Side-chain edits in a minibinder against a DUF3194 domain-containing protein

Target, a DUF3194 domain-containing protein: MAELHQATVEWSGDRTLATVFLAAASRPNCSAQITESGEQAHLTVVVEHESLQELRDIVDRLLVAFADIEGE

Starting minibinder: NNNSSSKLKKELKIAKKMLKKVKKGLKILKKIKKELKKEKLSSYEQKFLLKYAREKMWIEIMGTMKGSFHLYKIARDIFRKIADDIINN

Structure prediction before any mutation:
């Protein structure tokens, strides 16, 4: 069964920080977009994979990267 | 005034919302486990279906979350630990 699984990660905040998250989301299976409004931005990252467990692993690595950036 | 307190209140509100969604997902997973026991499935098949349900629920919970990625990561860890206990118990 070839099923494409999808997960969406959303974040809103400082425009400069959103740009750093966008750069960190430049990874296989990830599609990232920023929508800017003044000094604020909304980040959306869509992650897709045929395997549900691989999707979870990709999202896990992404969240760790984002959390590390957030803590800087 | 309370700049730090206001930021903490906002983050606490987000954390409570995240935990509420996690608790709801865990209750549903327990219900699925109970229903699967009625289906005359092998232990392997039950575990496989529960693991699949666990991942689908987390993806759906994640898709409704807004907040800091730190809180997001914590909510994921709590969900995984308790869900694994439900599946393997």
């Amino acid at each position: 069964m070839a099923e494409l699984h999808q997960a969406t990660v959303e974040w809103s905040g400082d425009r400069t920080l959103a740009t750093v998250f966008l750069a960190a989301a430049s990874r296989p299976n990830c599609s990232a977009q920023i929508t800017e409004s003044g000094e604020q931005a909304h980040l959306t990252v869509v992650v897709e994979h045929e395997s549900l467990q691989e999707l979870r692993d990709i999202v896990d690595r992404l969240l760790v990267a984002f959390a590390d950036i957030e803590g800087e | 005034n309370n700049n730090s307190s206001s930021k903490l209140k906002k983050e606490l509100k987000i954390a409570k919302k995240m935990l509420k969604k996690v608790k709801k997902g865990l209750k549903i997973l327990k219900k699925i486990k109970k229903e699967l026991k009625k289906e005359k499935l092998s232990s392997y098949e039950q575990k496989f279906l529960l693991k699949y349900a666990r991942e689908k629920m987390w993806i759906e919970i994640m898709g409704t979350m807004k907040g800091s990625f730190h809180l997001y990561k914590i909510a994921r860890d709590i969900f995984r630990k308790i869900a694994d206990d439900i599946i393997n118990n």

All structures and binding outcomes described here are computed predictions, and none is an experimental measurement.

1. What happens when the binder takes two edits together, Lys56 to Tyr and Phe69 to Lys? The variant ranks worse than the start, which remains the working design. Originally, binder Lys56 rests against target Leu52, while Phe69 sits among target residues that include Val9, Trp11, Phe21, Leu63 and Phe66. The variant cannot be placed reliably on the target, so its contacts are unknown. A charged lysine probably suits that hydrophobic patch poorly, although either edit could contribute.

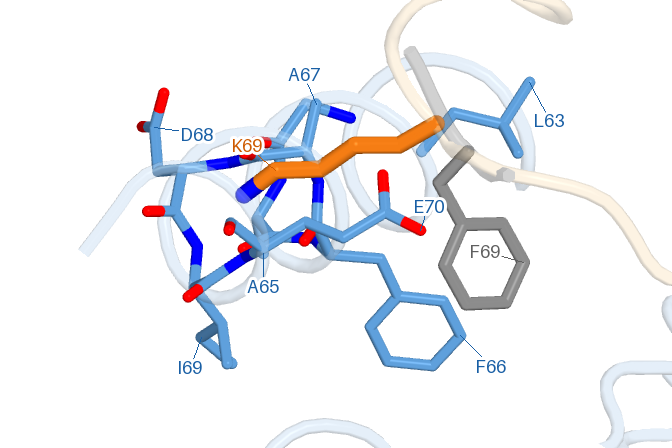
Binder Phe69 to Lys, overlaid on the earlier pose near target Leu63, Phe66 and Glu70, with the old side chain gray, the new one orange and target residues blue. Only one of the repeated predictions is pictured each time, with dashes for its possible hydrogen bonds; the text goes by what most predictions agree on, which may be fewer bonds.

2. How does the binder respond to Arg80 to Tyr in its third helix? Predicted binding is about the same, and the edit is not kept. The arginine forms a salt bridge with target Asp60 but also lies against the positively charged target Arg56. Tyrosine keeps the Arg56 contact without the charge, so a lost attraction and a relieved repulsion may roughly cancel. Elsewhere, binder Lys66 pairs with target Glu10, while binder Arg76 comes near target Arg56.

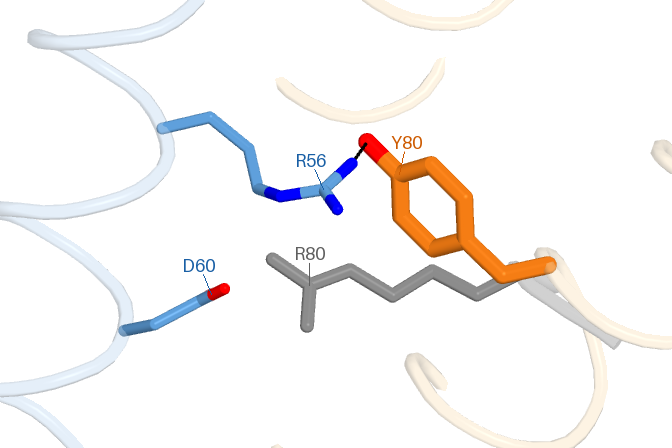
Binder Arg80 to Tyr beside target Arg56 and Asp60.

3. What comes of Glu55 to Asp, which shortens an acidic side chain in the binder's second helix? Predicted binding is far stronger, and this variant becomes the working design. Both acids touch target Leu52 and form a salt bridge with target Arg56, so the contacts do not explain the gain. One possibility is that aspartate, with fewer rotatable bonds, gives up less freedom in making the same pairing.

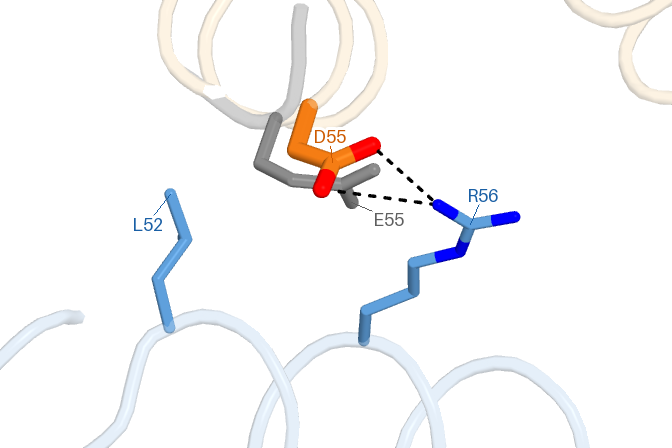
Binder Glu55 to Asp with target Leu52 and Arg56.

4. With Asp55 in place, how does the binder fare with Ser68 to Leu and Phe69 to His? It ranks far worse, and both edits are dropped. Ser68, in a loop, only grazes target Glu70, whereas Phe69, at the start of the third helix, reaches into the hydrophobic patch. No dependable bound arrangement emerges for the variant. Histidine's smaller, more polar ring may fit the patch badly, but its effect cannot be separated from the leucine's.

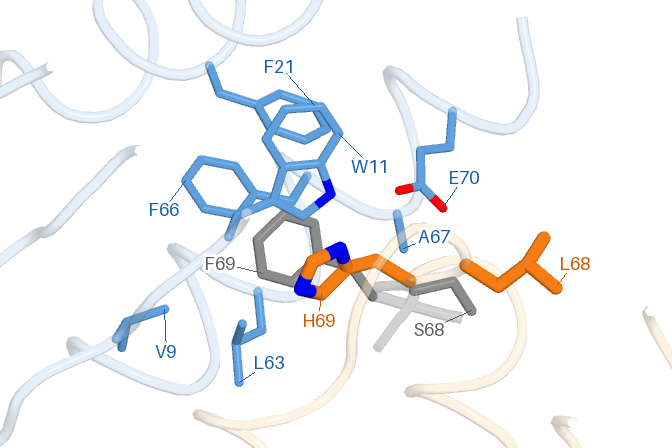
Binder Ser68 to Leu and Phe69 to His near target Trp11, Phe21, Phe66 and Glu70.

5. What does Tyr72 to Gln do in the binder's third helix? The ranking is essentially unchanged, so the working design keeps its tyrosine. That ring only brushes target Glu10 and Leu63, while glutamine makes a hydrogen bond to the Glu10 backbone. Binder Phe69 also gains contact with target Leu43, and binder Tyr52 loses contact with target His5. These gains and losses may offset one another.

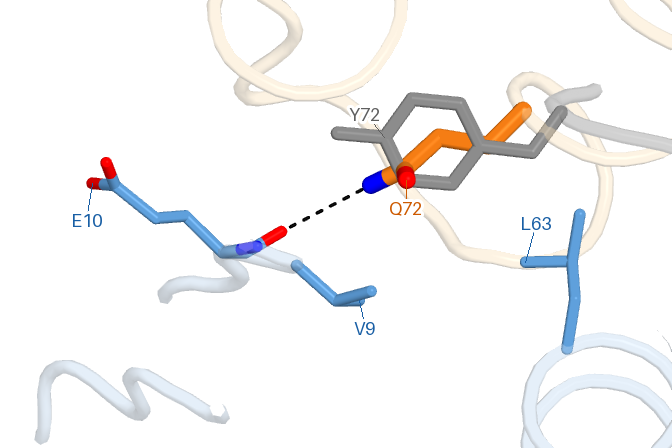
Binder Tyr72 to Gln alongside target Val9, Glu10 and Leu63.

6. And if Tyr72 to Gln is combined with Met62 to Leu in the binder's second helix? The pair is predicted to improve binding, and both edits are carried forward. Methionine touches target Val9, Val59 and Leu63; leucine retains Val9 and Leu63. Gln72 again bonds to the backbone of target Glu10, and binder Lys73 gains contact with target Val64. Since glutamine alone makes little difference, leucine probably supplies the benefit, by itself or together with Gln72, perhaps because it is less flexible than methionine.

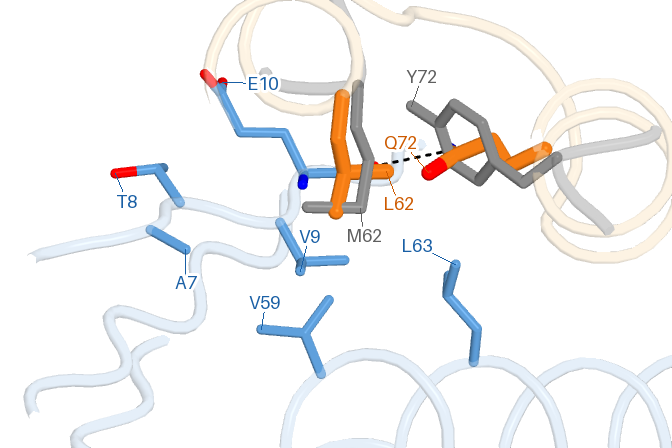
Binder Met62 to Leu and Tyr72 to Gln with target Val9, Glu10, Val59 and Leu63.

7. Where do Tyr52 to Lys and Leu62 to Trp, both in the second helix, leave the binder? Predicted binding is far weaker, and the working design stands. Tyr52 lies against target Leu52, which lysine hardly reaches. Tryptophan adds target Ala7 and Val59 to leucine's contacts, yet binder Phe69 loses target Leu43 and Gln72 loses its backbone hydrogen bond. The bulky ring may push its neighbours out of position, or the missing tyrosine may be the larger cost.

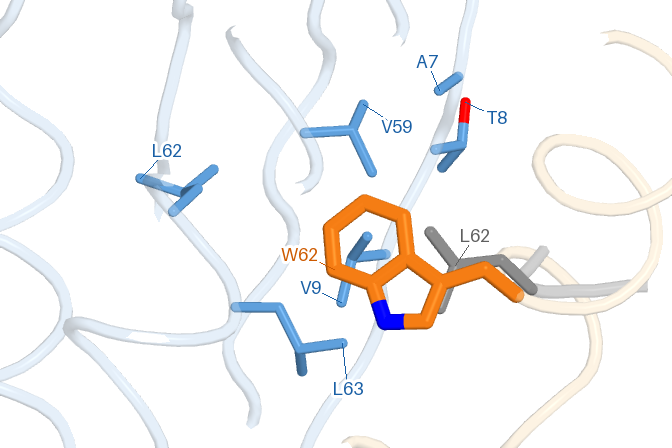
Binder Leu62 to Trp among target Ala7, Val9, Val59 and Leu63.

8. What should we expect from Leu29 to Phe, in the binder's first helix, together with Arg80 to Tyr? This variant ranks better and becomes the working design. Neither residue at position 29 makes lasting contact with the target. By now Arg80 lies near target Arg56 without its earlier salt bridge to Asp60, so laying a tyrosine against Arg56 may relieve repulsion more cheaply than in variant 2. Binder Tyr52 regains target His5, while some contacts lapse, including that of binder Leu62 with target Leu63. An indirect contribution from Phe29 remains possible.

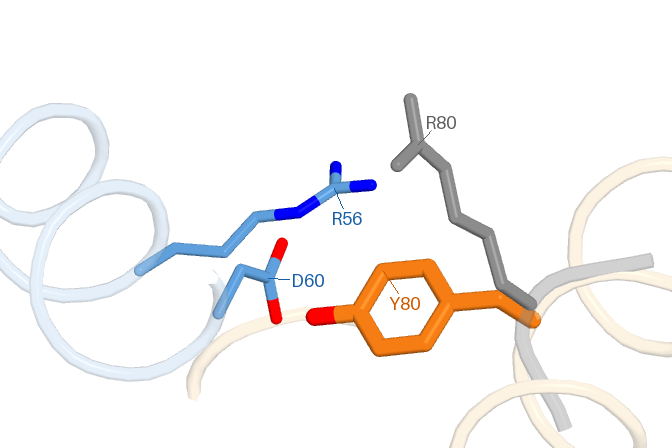
Binder Arg80 to Tyr next to target Arg56 and Asp60.

9. How do Phe69 to Ser and Lys73 to Met play out in the binder's third helix? They are predicted to impair binding severely, and neither is kept. Serine preserves the backbone hydrogen bond to target Glu70 and touches Phe66 and Ala67, but gives up the ring's contacts with Val9, Trp11, Phe21, Leu43 and Leu63. Methionine keeps lysine's contact with target Val64 and adds Leu63. Vacating the hydrophobic patch is the likelier cause, though the pair does not isolate it.

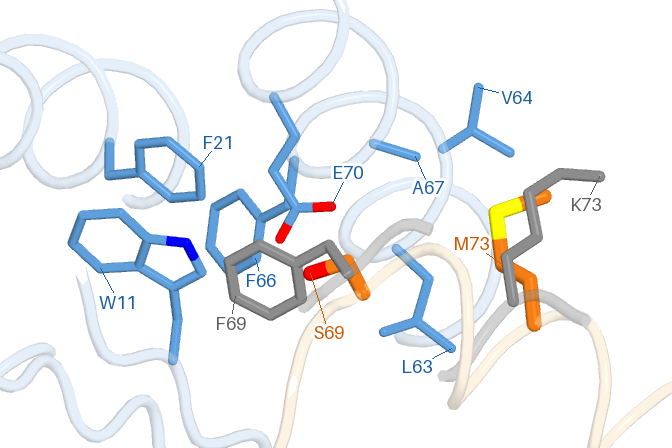
Binder Phe69 to Ser and Lys73 to Met near target Trp11, Phe21, Val64 and Phe66.

10. What follows from Leu62 to Ile in the binder, along with Met65 to Arg in the nearby loop? The variant ranks far worse and is set aside. Leucine touches target Val9, whereas isoleucine touches target Leu63 instead. Arginine, like methionine, only skims target Glu10 and forms no salt bridge with it. Isoleucine's branching close to the backbone may steer it away from the target's strand, or the new charge may unsettle the loop.

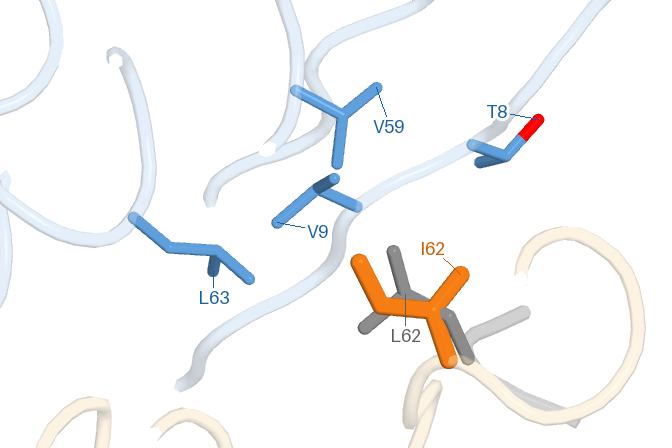
Binder Leu62 to Ile with target Thr8, Val9, Val59 and Leu63.

11. Suppose the binder takes Tyr52 to Thr and Gly63 to Tyr in its second helix: what then? Predicted binding is weaker, so the working design is unchanged. Tyr52 lies against target His5 and Leu52, while threonine manages only a glancing contact with Leu52. The new Tyr63 settles against target Thr8, which glycine scarcely touches, but binder Leu62 loses target Val9. The added contact apparently fails to repay these losses, though neither edit can be blamed alone.

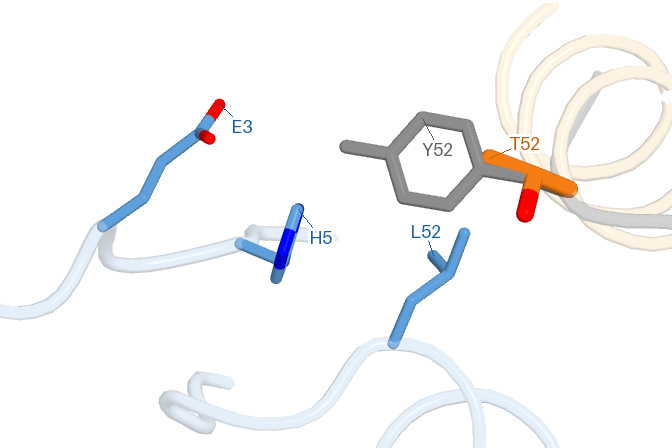
Binder Tyr52 to Thr beside target Glu3, His5 and Leu52.

12. What is the effect of reversing a charge in the binder's third helix with Arg76 to Asp? The edit is predicted to impair binding greatly, and arginine stays. Although close to target Arg56, Arg76 forms a salt bridge with target Asp60. Aspartate loses that bridge and makes only faint contact with target Arg56 and Leu63. Binder Lys73 pairs with Asp60 instead, but Gln72 loses its hydrogen bond and Phe69 loses target Leu43. Arginine's reach and charge seem worth the nearby repulsion.

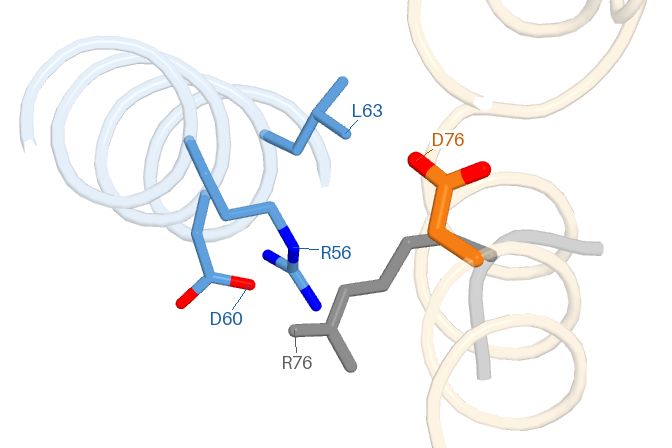
Binder Arg76 to Asp near target Arg56, Asp60 and Leu63.

13. How does a binder carrying Phe69 to Tyr and Lys73 to Gln compare? It ranks far below the working design and goes no further. Before the edits, Phe69 occupies the hydrophobic patch and Lys73 leans on target Val64; afterwards, the binder's placement is too uncertain to assign contacts. Tyrosine's hydroxyl may be hard to accommodate among nonpolar side chains, but the glutamine could share responsibility.

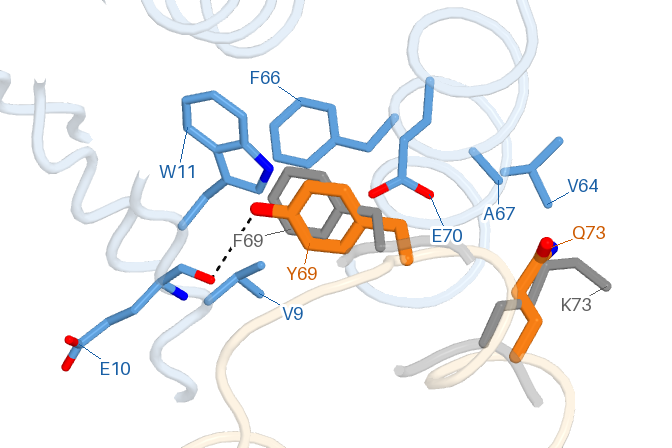
Binder Phe69 to Tyr and Lys73 to Gln with target Val9, Trp11, Val64 and Phe66.

14. What about Tyr80 to Leu as the binder's only edit? Predicted binding is weaker, and tyrosine is retained. Both side chains lie against target Arg56, and the variant even adds contacts between binder Asp55 and target Arg56 and between binder Arg76 and target Asp60. The contacts therefore leave the decline unexplained. A flat aromatic ring may simply be a better partner than leucine for arginine's charged guanidinium group.

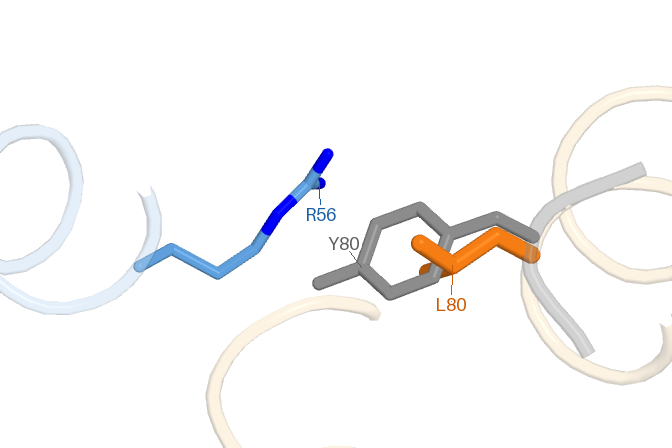
Binder Tyr80 to Leu beside target Arg56.

15. Which way does the ranking move with binder Phe69 to Leu and Gln72 to Leu? The variant ranks far worse, and both edits are discarded. Leu69 still touches target Trp11, Phe21 and Phe66 and keeps the backbone bond to Glu70, but no longer reaches Val9, Leu43 or Leu63. Leu72 cannot make glutamine's hydrogen bond to target Glu10 and only grazes Val9 and Leu63. A less completely filled patch and the missing bond may both matter.

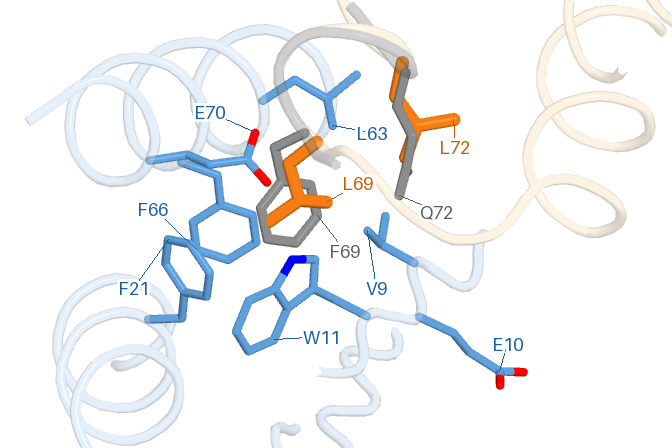
Binder Phe69 to Leu and Gln72 to Leu among target Val9, Glu10, Trp11, Phe21 and Phe66.

16. What does Met65 to Tyr do in the binder's loop? Predicted binding is far weaker, so methionine remains. Either residue makes only marginal contact with target Glu10, and the one contact lost is between binder Leu62 and target Val9. That hardly explains so large a decline, but the ring might reshape the loop and shift the adjoining helix.

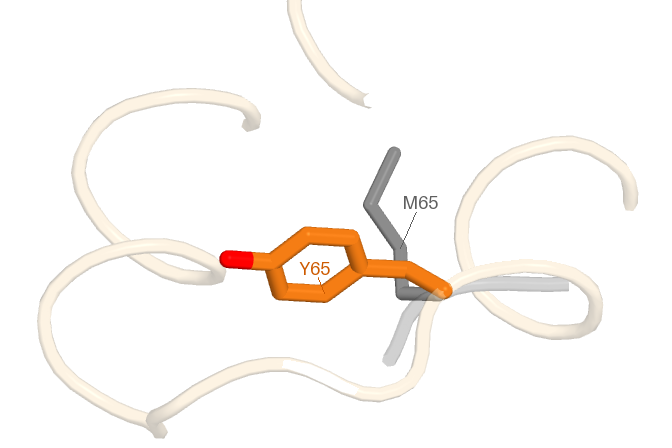
Binder Met65 to Tyr, with no target residue near enough to be drawn.

The best design overall is variant 8, which carries Leu29 to Phe, Glu55 to Asp, Met62 to Leu, Tyr72 to Gln and Arg80 to Tyr. It ranks far better than the start, and its interface is predicted with confidence.

Final sequence: NNNSSSKLKKELKIAKKMLKKVKKGLKIFKKIKKELKKEKLSSYEQKFLLKYARDKMWIEILGTMKGSFHLQKIARDIFYKIADDIINN

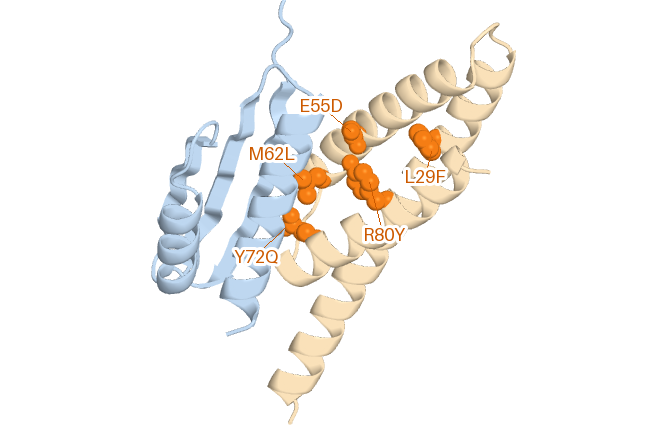
The final complex, with the target pale blue, the binder pale orange and side chains that differ from the start as orange spheres.

What, then, does this target want from a binder? The predictions favor phenylalanine at binder position 69, among target Val9, Trp11, Phe21, Leu43, Leu63 and Phe66. Every variant replacing it ranks worse, although each carries a second edit. On the binder's second helix, they favor Tyr52 against target His5 and Leu52, and a medium-sized hydrophobic residue, Leu62, against target Val9. Binder Ile59, never edited, extends this surface to target Ala7 and Leu55.

Around target Arg56 and Asp60, the favored binder residues are a short acid at 55 to pair with Arg56, arginine at 76 to pair with Asp60, and an uncharged aromatic ring at 80. Binder Gln72 adds a hydrogen bond to the target's backbone, with no clear predicted benefit on its own. The predictions argue against an acid at binder position 76, leucine at 80 and tyrosine at 65 and, less certainly because the edits come in pairs, against tryptophan or isoleucine at 62 and against giving up Tyr52 or Phe69.